Nanobody variants against the chemotaxis protein CheC

The nanobody described here covers a mostly helical surface of CheC, a chemotaxis protein from Methanosarcinaceae, where hydrophobic side chains lie among polar and charged ones. Every statement about binding rests on a prediction for the interface, and the structures too are computed rather than measured.

Target sequence: MNIILDKFYYDALDEVGNIGMGNATTALSQLVGKSVSVSGSAFTLLGLNKISSDSEYNRVGAIVKVVGDLNGGFLLMLNQKHSESLSEMLLEQHESDGYMRRSVLVEVANILAGAYYNSLSKFLDLSVIPSIPIISEGSPDDLLKKCSKHFNGKIEHVIGLTTLFEIESEDQYQSMSGDMYMLIDSISMKTILNRIDAMRT

Starting nanobody: QGQLVESGGGLVQPGGSLRLSCADAGSFLGYHSMAWYRQAPGKERELVARILLLFLKNYADFVKGRFTISRDNAKSTLYLQMNSLKPEDTAMYYCARIVLGHLGLDTYWGQGTRVTVSA

This is the structural model for those sequences.
């Protein structure tokens, strides 16, 4: 079933995204101890095919399960170079192996997922509980399959959001980008749309 | 919001050891990042050590190698093992819970436990 949304729904989701980005920017700057800027696109509706068909390179993914008033997942994907750069920024106080680098990505993903779900929860008066992120490597399709295994429900319709972010370090510009997706089941999608509809009144 | 209760402080001679504990009734399974800070009289509160989601540990340069932060999720307790104590380590030691708020990271403080290092 295709979901067709009017401008009001996109504007509401865009506002949620902007608030989440602001919170993530502040939290990541505090975590890194230097200036970080996170930017991105508004929430958009995506088909699963668009995510899985764009699979030229292996990615590093962070996968978060979400339960409560919504059931679904959150997926952050970074290319290998950007995942390494992000880890190096946080580990400059700390010599580490690959395990420590994955731990940094867990913390970053926790902040990103938390910022977006805090924004969504506050904006729509929802209560959700995100899991501790897990890190995996693979194609976008492999990562989507891992997300599906963390659900009890079947993903029949996806309200994906694509957010590109760039993280700048202090005196040296380093641009990093990634894709973030909310993978939501049909029941949770109806919940979101109903809460947005209630805002018209 | 959750209650943070520190214990284990006291008077110790230089070169001695102490183990600080922080009970965190609101912490589940490393759901929050946690830290130890200290504040000497007339000085600002400073980071001693932190533990991020059970994986990453950061230590201040002045205590690296002498102190160890750890966490026991089954007991909801954060620890700071302090070895080779120096008079400069004399301070009030605070447990902190670091959570994502609406405007970045929020820090929630315990009431502190006093550590005094003197002959």

Residues are numbered sequentially along each chain, with no antibody numbering scheme. Each variant is made from the working design, meaning the best one so far, and is compared with it.

The binder bearing L56F is predicted to underperform the working design, here the starting nanobody. Leu56, in the binder's CDR2 loop, rests against target Leu91 and Met100, whereas the phenylalanine variant cannot be placed reliably. Both side chains are hydrophobic, so the ring's size or shape may be the difficulty. Leu56 stays.

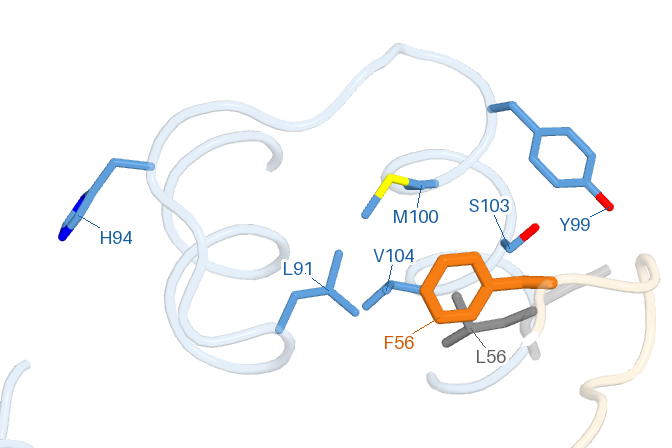
L56F near target Leu91, Tyr99 and Met100, with the old side chain in gray, the new one in orange and target residues in blue. Dashes in these pictures mark polar contacts in a single prediction; only those that persist from model to model count as bonds in the text.

If the binder takes on G104T, its engagement with the target is expected to be severely impaired. Gly104, in CDR3, hydrogen-bonds through its backbone to target Asn23. With threonine no dependable binding arrangement emerges, perhaps because a branched side chain hinders that close approach. The edit is dropped.

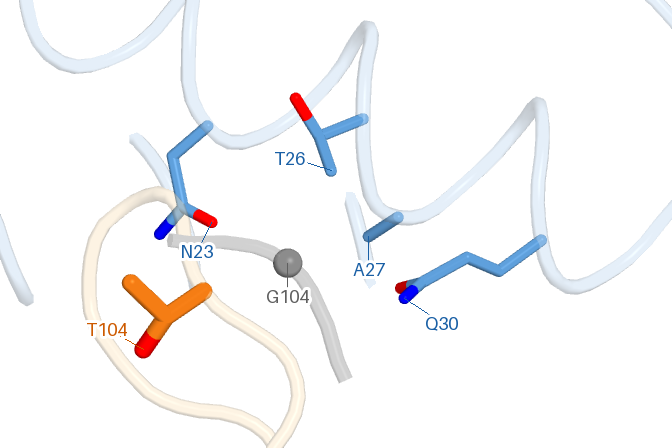
G104T laid onto the earlier design's pose, beside target Asn23, Thr26, Ala27 and Gln30.

With G104N, predicted binding comes out far weaker than for the working design. The binder's placement becomes uncertain, so the backbone bond to target Asn23 cannot be confirmed. Asparagine tolerates some of the backbone angles that glycine adopts, but that is apparently not enough here, and glycine remains.

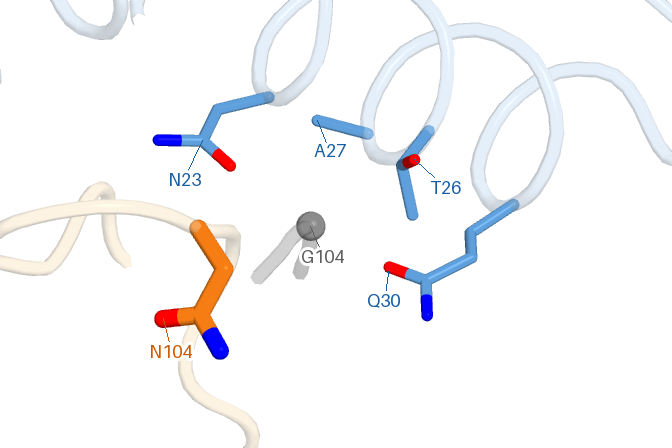
G104N with target Asn23, Thr26, Ala27 and Gln30.

The G104S variant, set against the working design, is modelled as a much weaker binder and is set aside. Even a small serine leaves the complex poorly defined. This suggests that the loop needs either glycine's flexibility or its lack of a side chain to lie against target Asn23.

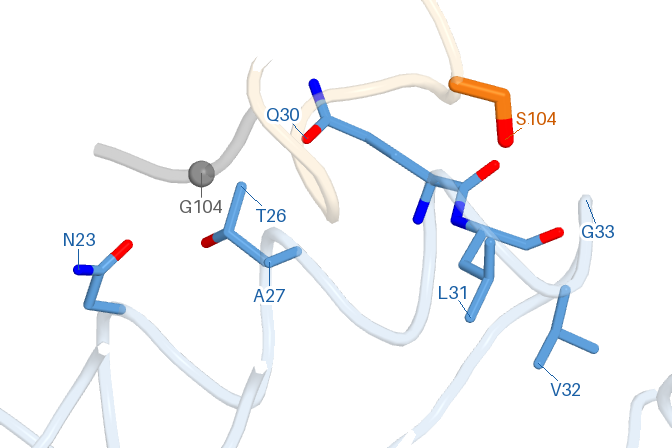
G104S overlaid on the earlier design's pose, near target Asn23, Ala27, Gln30 and Leu31.

L103T is worth a look, because it hardly moves predicted binding. Leu103, in CDR3, only grazes target Asn23 and Thr26, and threonine does the same. Unlike its glycine neighbor, this position seems to depend little on which residue fills it. The working design keeps leucine.

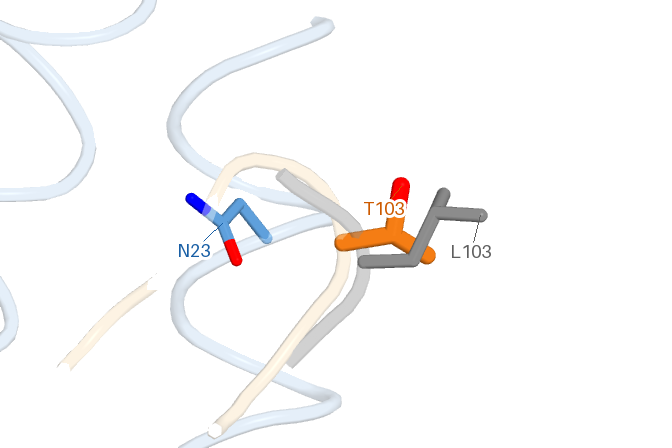
L103T beside target Asn23.

With I98T and H102G applied together, computed binding is greatly reduced. In CDR3, Ile98 makes no lasting contact with the target, while His102 lies against target Lys122. The double variant has no trustworthy pose. Losing the histidine contact or disturbing the loop's internal support could each matter, but this variant cannot separate them. Neither edit is kept.

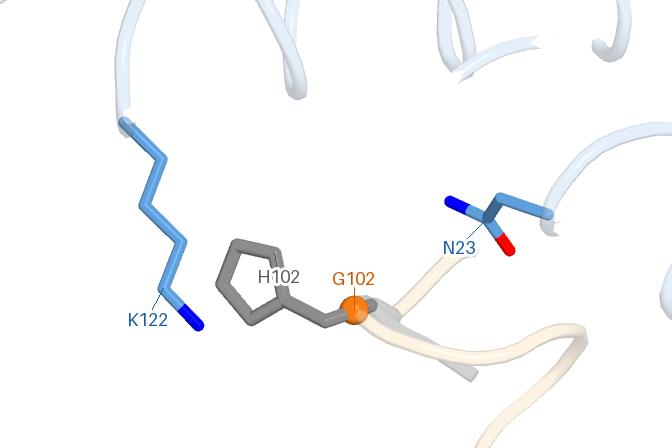
The H102G edit with target Asn23 and Lys122.

The binder bearing G101Y is predicted to fall far short of the working design. Gly101 is another CDR3 glycine whose backbone hydrogen-bonds to target Asn23, and with tyrosine the binder finds no convincing position. A large ring plausibly crowds the site or reshapes the loop, so the working design is unchanged.

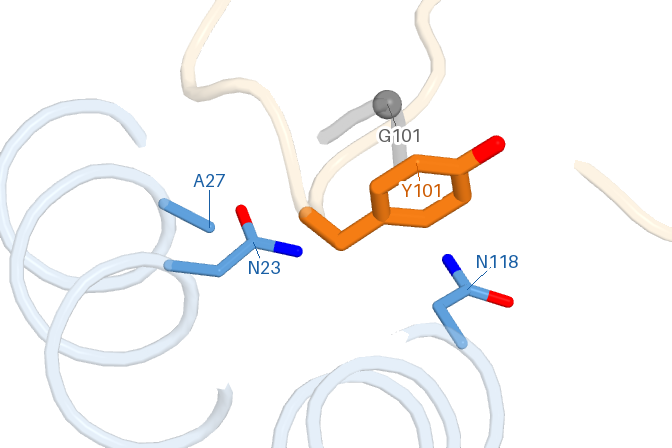
G101Y laid onto the earlier design's pose, with target Asn23, Ala27 and Asn118.

If the binder takes on F55G, its engagement with the target is expected to be enhanced. Phe55, in CDR2, sits against target Tyr99 and Ser103. Glycine gives up that packing, but the backbones of binder Leu54, Gly55 and Leu56 now hydrogen-bond to Tyr99, and Leu54 also meets target Arg102. Removing the ring seems to let the loop settle closer to the helix. F55G enters the working design.

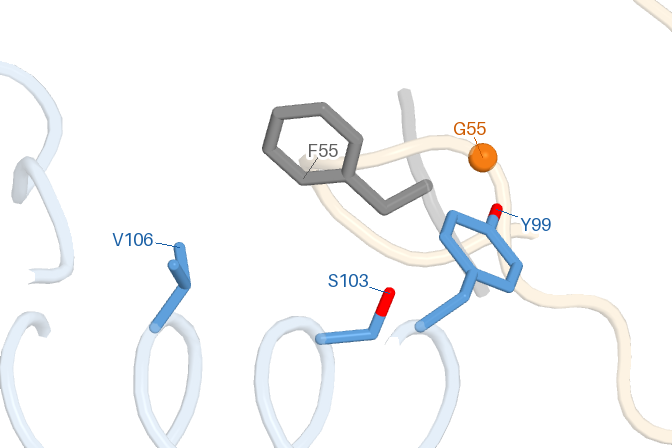
F55G with target Tyr99, Ser103 and Val106.

With L53S, modelled binding comes out much weaker than for the updated working design. Leu53, in CDR2, nestles against target Val106, Glu107 and Asn110, and its backbone hydrogen-bonds to Glu107. The serine variant cannot be positioned with confidence. A short polar side chain is probably unable to cover the valine and the carbon portions of its neighbors as leucine does. Leu53 is retained.

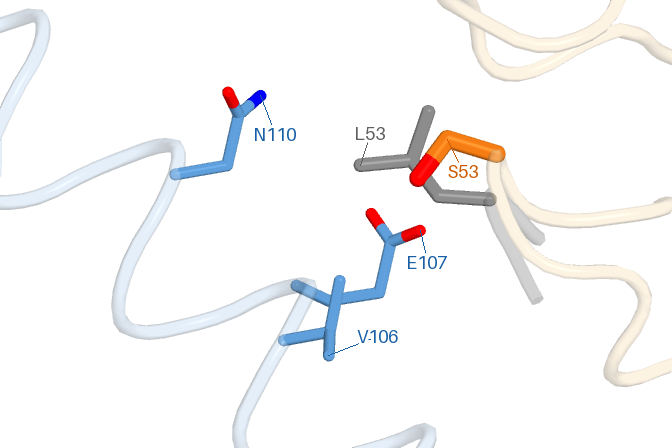
L53S superimposed on the earlier design's pose, with target Val106, Glu107 and Asn110.

The L105V variant, set against the working design, is predicted to be a far weaker binder. Leu105, in CDR3, contacts target Ala27, Gln30 and Leu31 and makes a backbone hydrogen bond to Gln30. Valine yields no reliable complex. It is shorter and branches next to the backbone, so it may lack the reach or shape for this patch. The edit is not carried forward.

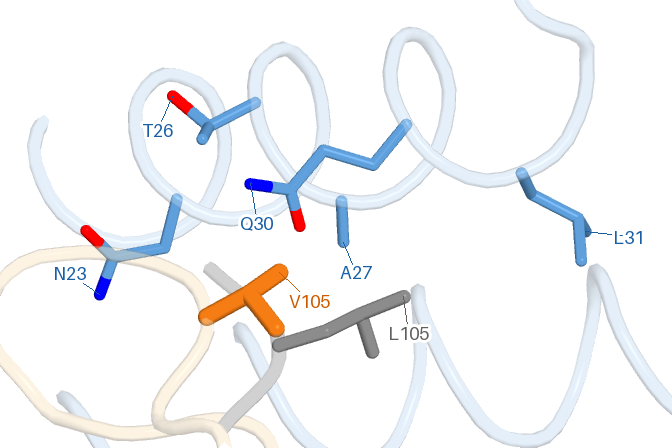
L105V near target Ala27, Gln30 and Leu31.

H32V merits a look, because it improves predicted binding. His32, in CDR1, has no consistent target contact, whereas valine packs against target Ile111, a natural partner for a small hydrophobic side chain. Binder Leu29 also reaches target Ile129, and the backbone of binder Tyr31 bonds to target Asn110. In exchange, target Glu107 loses its hydrogen bond from binder Ser33 and its packing with binder Leu53. The closer involvement of CDR1 appears to outweigh those losses, and H32V joins the working design.

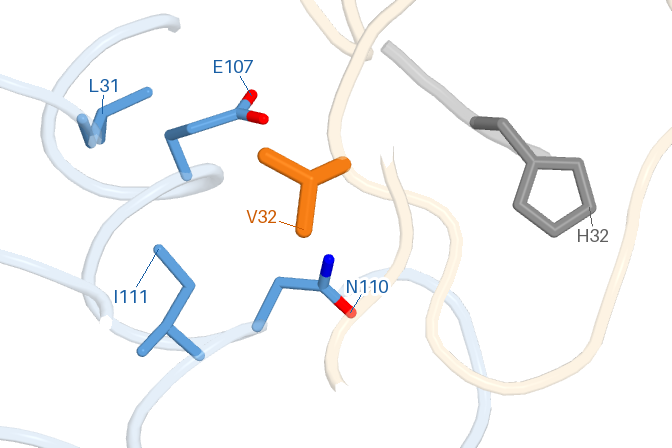
H32V with the old binder laid onto the new pose, showing target Leu31, Glu107, Asn110 and Ile111.

With L105N applied, binding is expected to be sharply reduced. Binder Leu105 still covers target Ala27, Gln30 and Leu31 in the working design, while the asparagine variant has no well-defined placement. Asparagine is near leucine in size but polar. Taken with the valine result, this suggests that both shape and hydrophobicity count, and leucine stays.

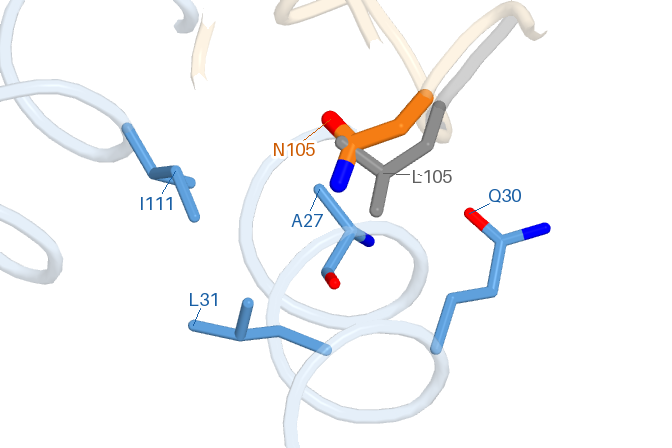
L105N laid onto the earlier design's pose, with target Ala27, Gln30, Leu31 and Ile111.

The binder bearing L56A and H102G is computed to underperform the working design. Binder Leu56 now lies against target Tyr99 and Ser103, with a backbone bond to Tyr99. Alanine instead touches target Met100 and bonds through its backbone to Ser103. In CDR3, Gly102 gives up histidine's contact with target Lys122 and only brushes Asn23, while binder Leu100 loses its contact with target Ile111. With both loops altered, this variant alone cannot assign the cost to either edit. Both are dropped.

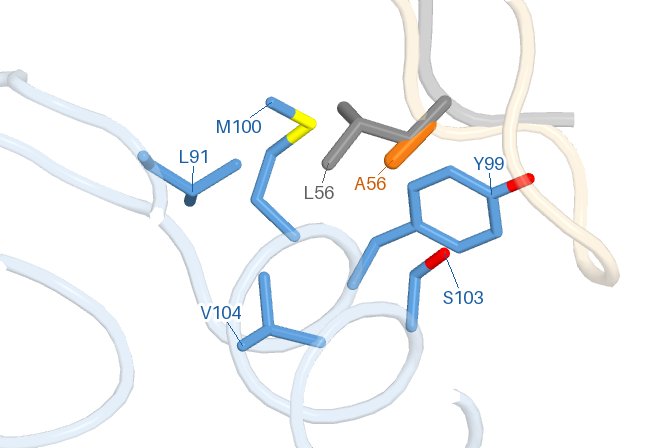
The L56A edit near target Leu91, Tyr99, Met100 and Ser103.

If the binder takes on L53F, its engagement is predicted to be badly impaired. Binder Leu53 fits against target Val106, Asn110 and Ile132 and bonds through its backbone to Glu107, but phenylalanine only skims Glu107 and Asn110. Binder Leu54 picks up contacts with those two residues and loses its bond to target Tyr99. The CDR1 contacts from Leu29 to target Ile129 and from Tyr31 to target Asn110 also disappear. The ring seems to fit poorly and push the interface out of register, so Leu53 remains.

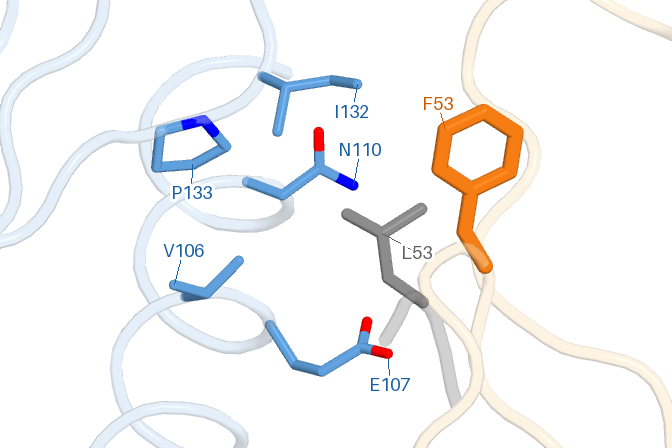
L53F with target Val106, Glu107, Asn110 and Ile132.

With G104I, predicted binding comes out far below that of the working design. Where glycine offers its backbone to target Asn23, isoleucine leaves the binding arrangement unresolved. A hydrophobic residue thus fares as poorly as the polar ones, which points to space or backbone geometry as the constraint. Gly104 is kept.

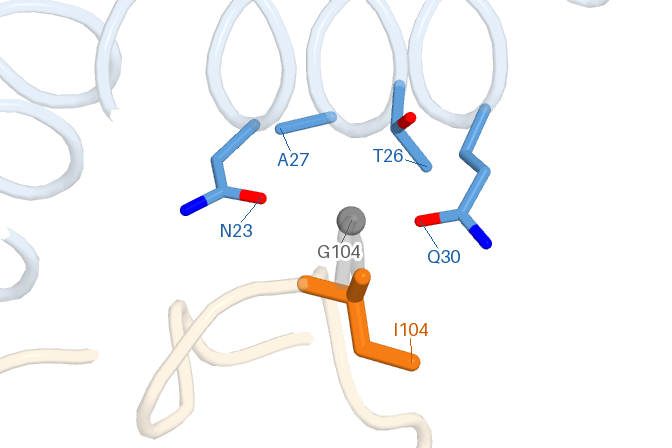
G104I beside target Asn23, Thr26, Ala27 and Gln30.

The variant with S33Y and L103D, set against the working design, is modelled as a stronger binder. Ser33, in CDR1, makes only glancing contact with target Glu107, while tyrosine reaches target Leu31 and packs against it. Binder Leu53 also regains its packing with Glu107. In CDR3, Asp103 grazes target Asn23 and Thr26 just as leucine does. The contacts change mainly around the tyrosine, but neither edit is tested alone, so the gain belongs to the pair. Both enter the working design.

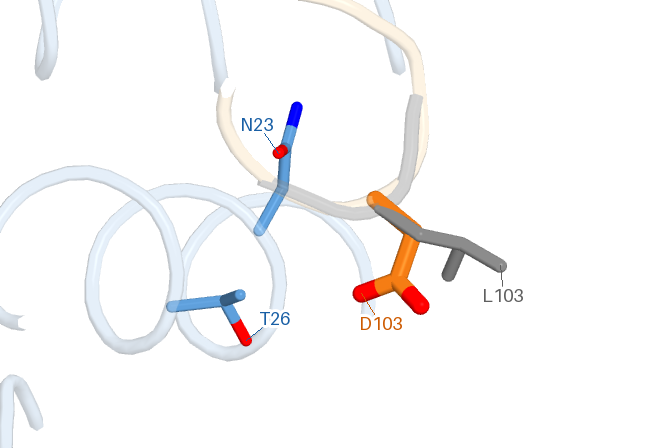
The L103D edit with target Asn23 and Thr26.

H102G is worth a look on its own, because it leaves predicted binding about where it is. The binder again trades its contact with target Lys122 for a faint one with Asn23, and binder Leu100 comes away from target Ile111, yet these losses seem to cost little. This hints that I98T and L56A account for the earlier paired declines, although those variants have different backgrounds. The working design keeps His102.

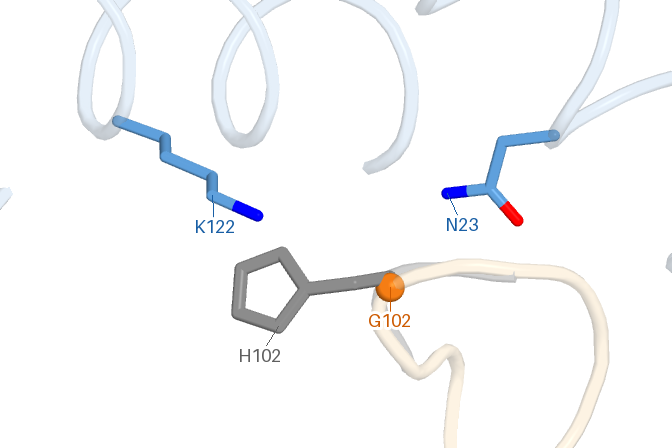
H102G with target Asn23 and Lys122.

The best design overall carries H32V, S33Y, F55G and L103D. It is predicted to bind far better than the starting nanobody, and its interface is modelled with confidence.

Final nanobody: QGQLVESGGGLVQPGGSLRLSCADAGSFLGYVYMAWYRQAPGKERELVARILLLGLKNYADFVKGRFTISRDNAKSTLYLQMNSLKPEDTAMYYCARIVLGHDGLDTYWGQGTRVTVSA

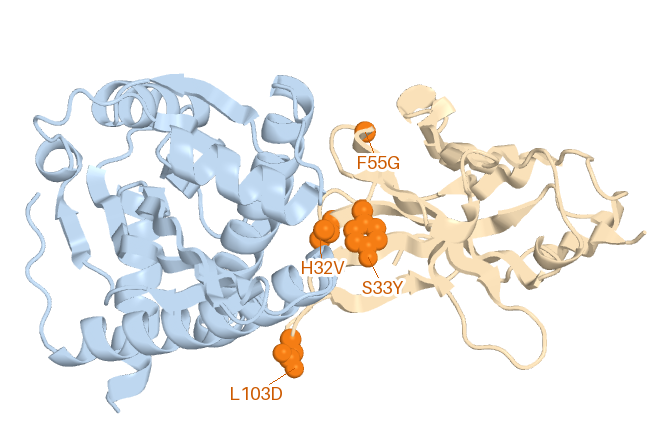
The whole final complex, with the target in pale blue, the binder in pale orange and side chains that differ from the start as orange spheres.

On this face of CheC, the predictions favor well-fitted hydrophobic side chains combined with backbone hydrogen bonds. In CDR2 they favor leucine at 53 against target Val106, Glu107 and Asn110, and glycine at 55, which appears to let the backbone from 54 to 56 bond to target Tyr99. Leucine is the best residue tried at 56. In CDR1 they favor valine at 32 against target Ile111. Tyrosine at 33 meets target Leu31, though its benefit is seen only together with binder Asp103.

In CDR3 the predictions favor glycines at 101 and 104, both bonded to target Asn23, and leucine at 105 against target Ala27, Gln30 and Leu31. Binder positions 102 and 103 look more tolerant. Binder Arg50, Leu52 and Leu100 also contribute contacts, but their alternatives are untested. The edits to avoid, as modelled, are adding side chains at those CDR3 glycines, placing phenylalanine at 53, 55 or 56, and swapping binder Leu53 or Leu105 for a shorter or polar residue.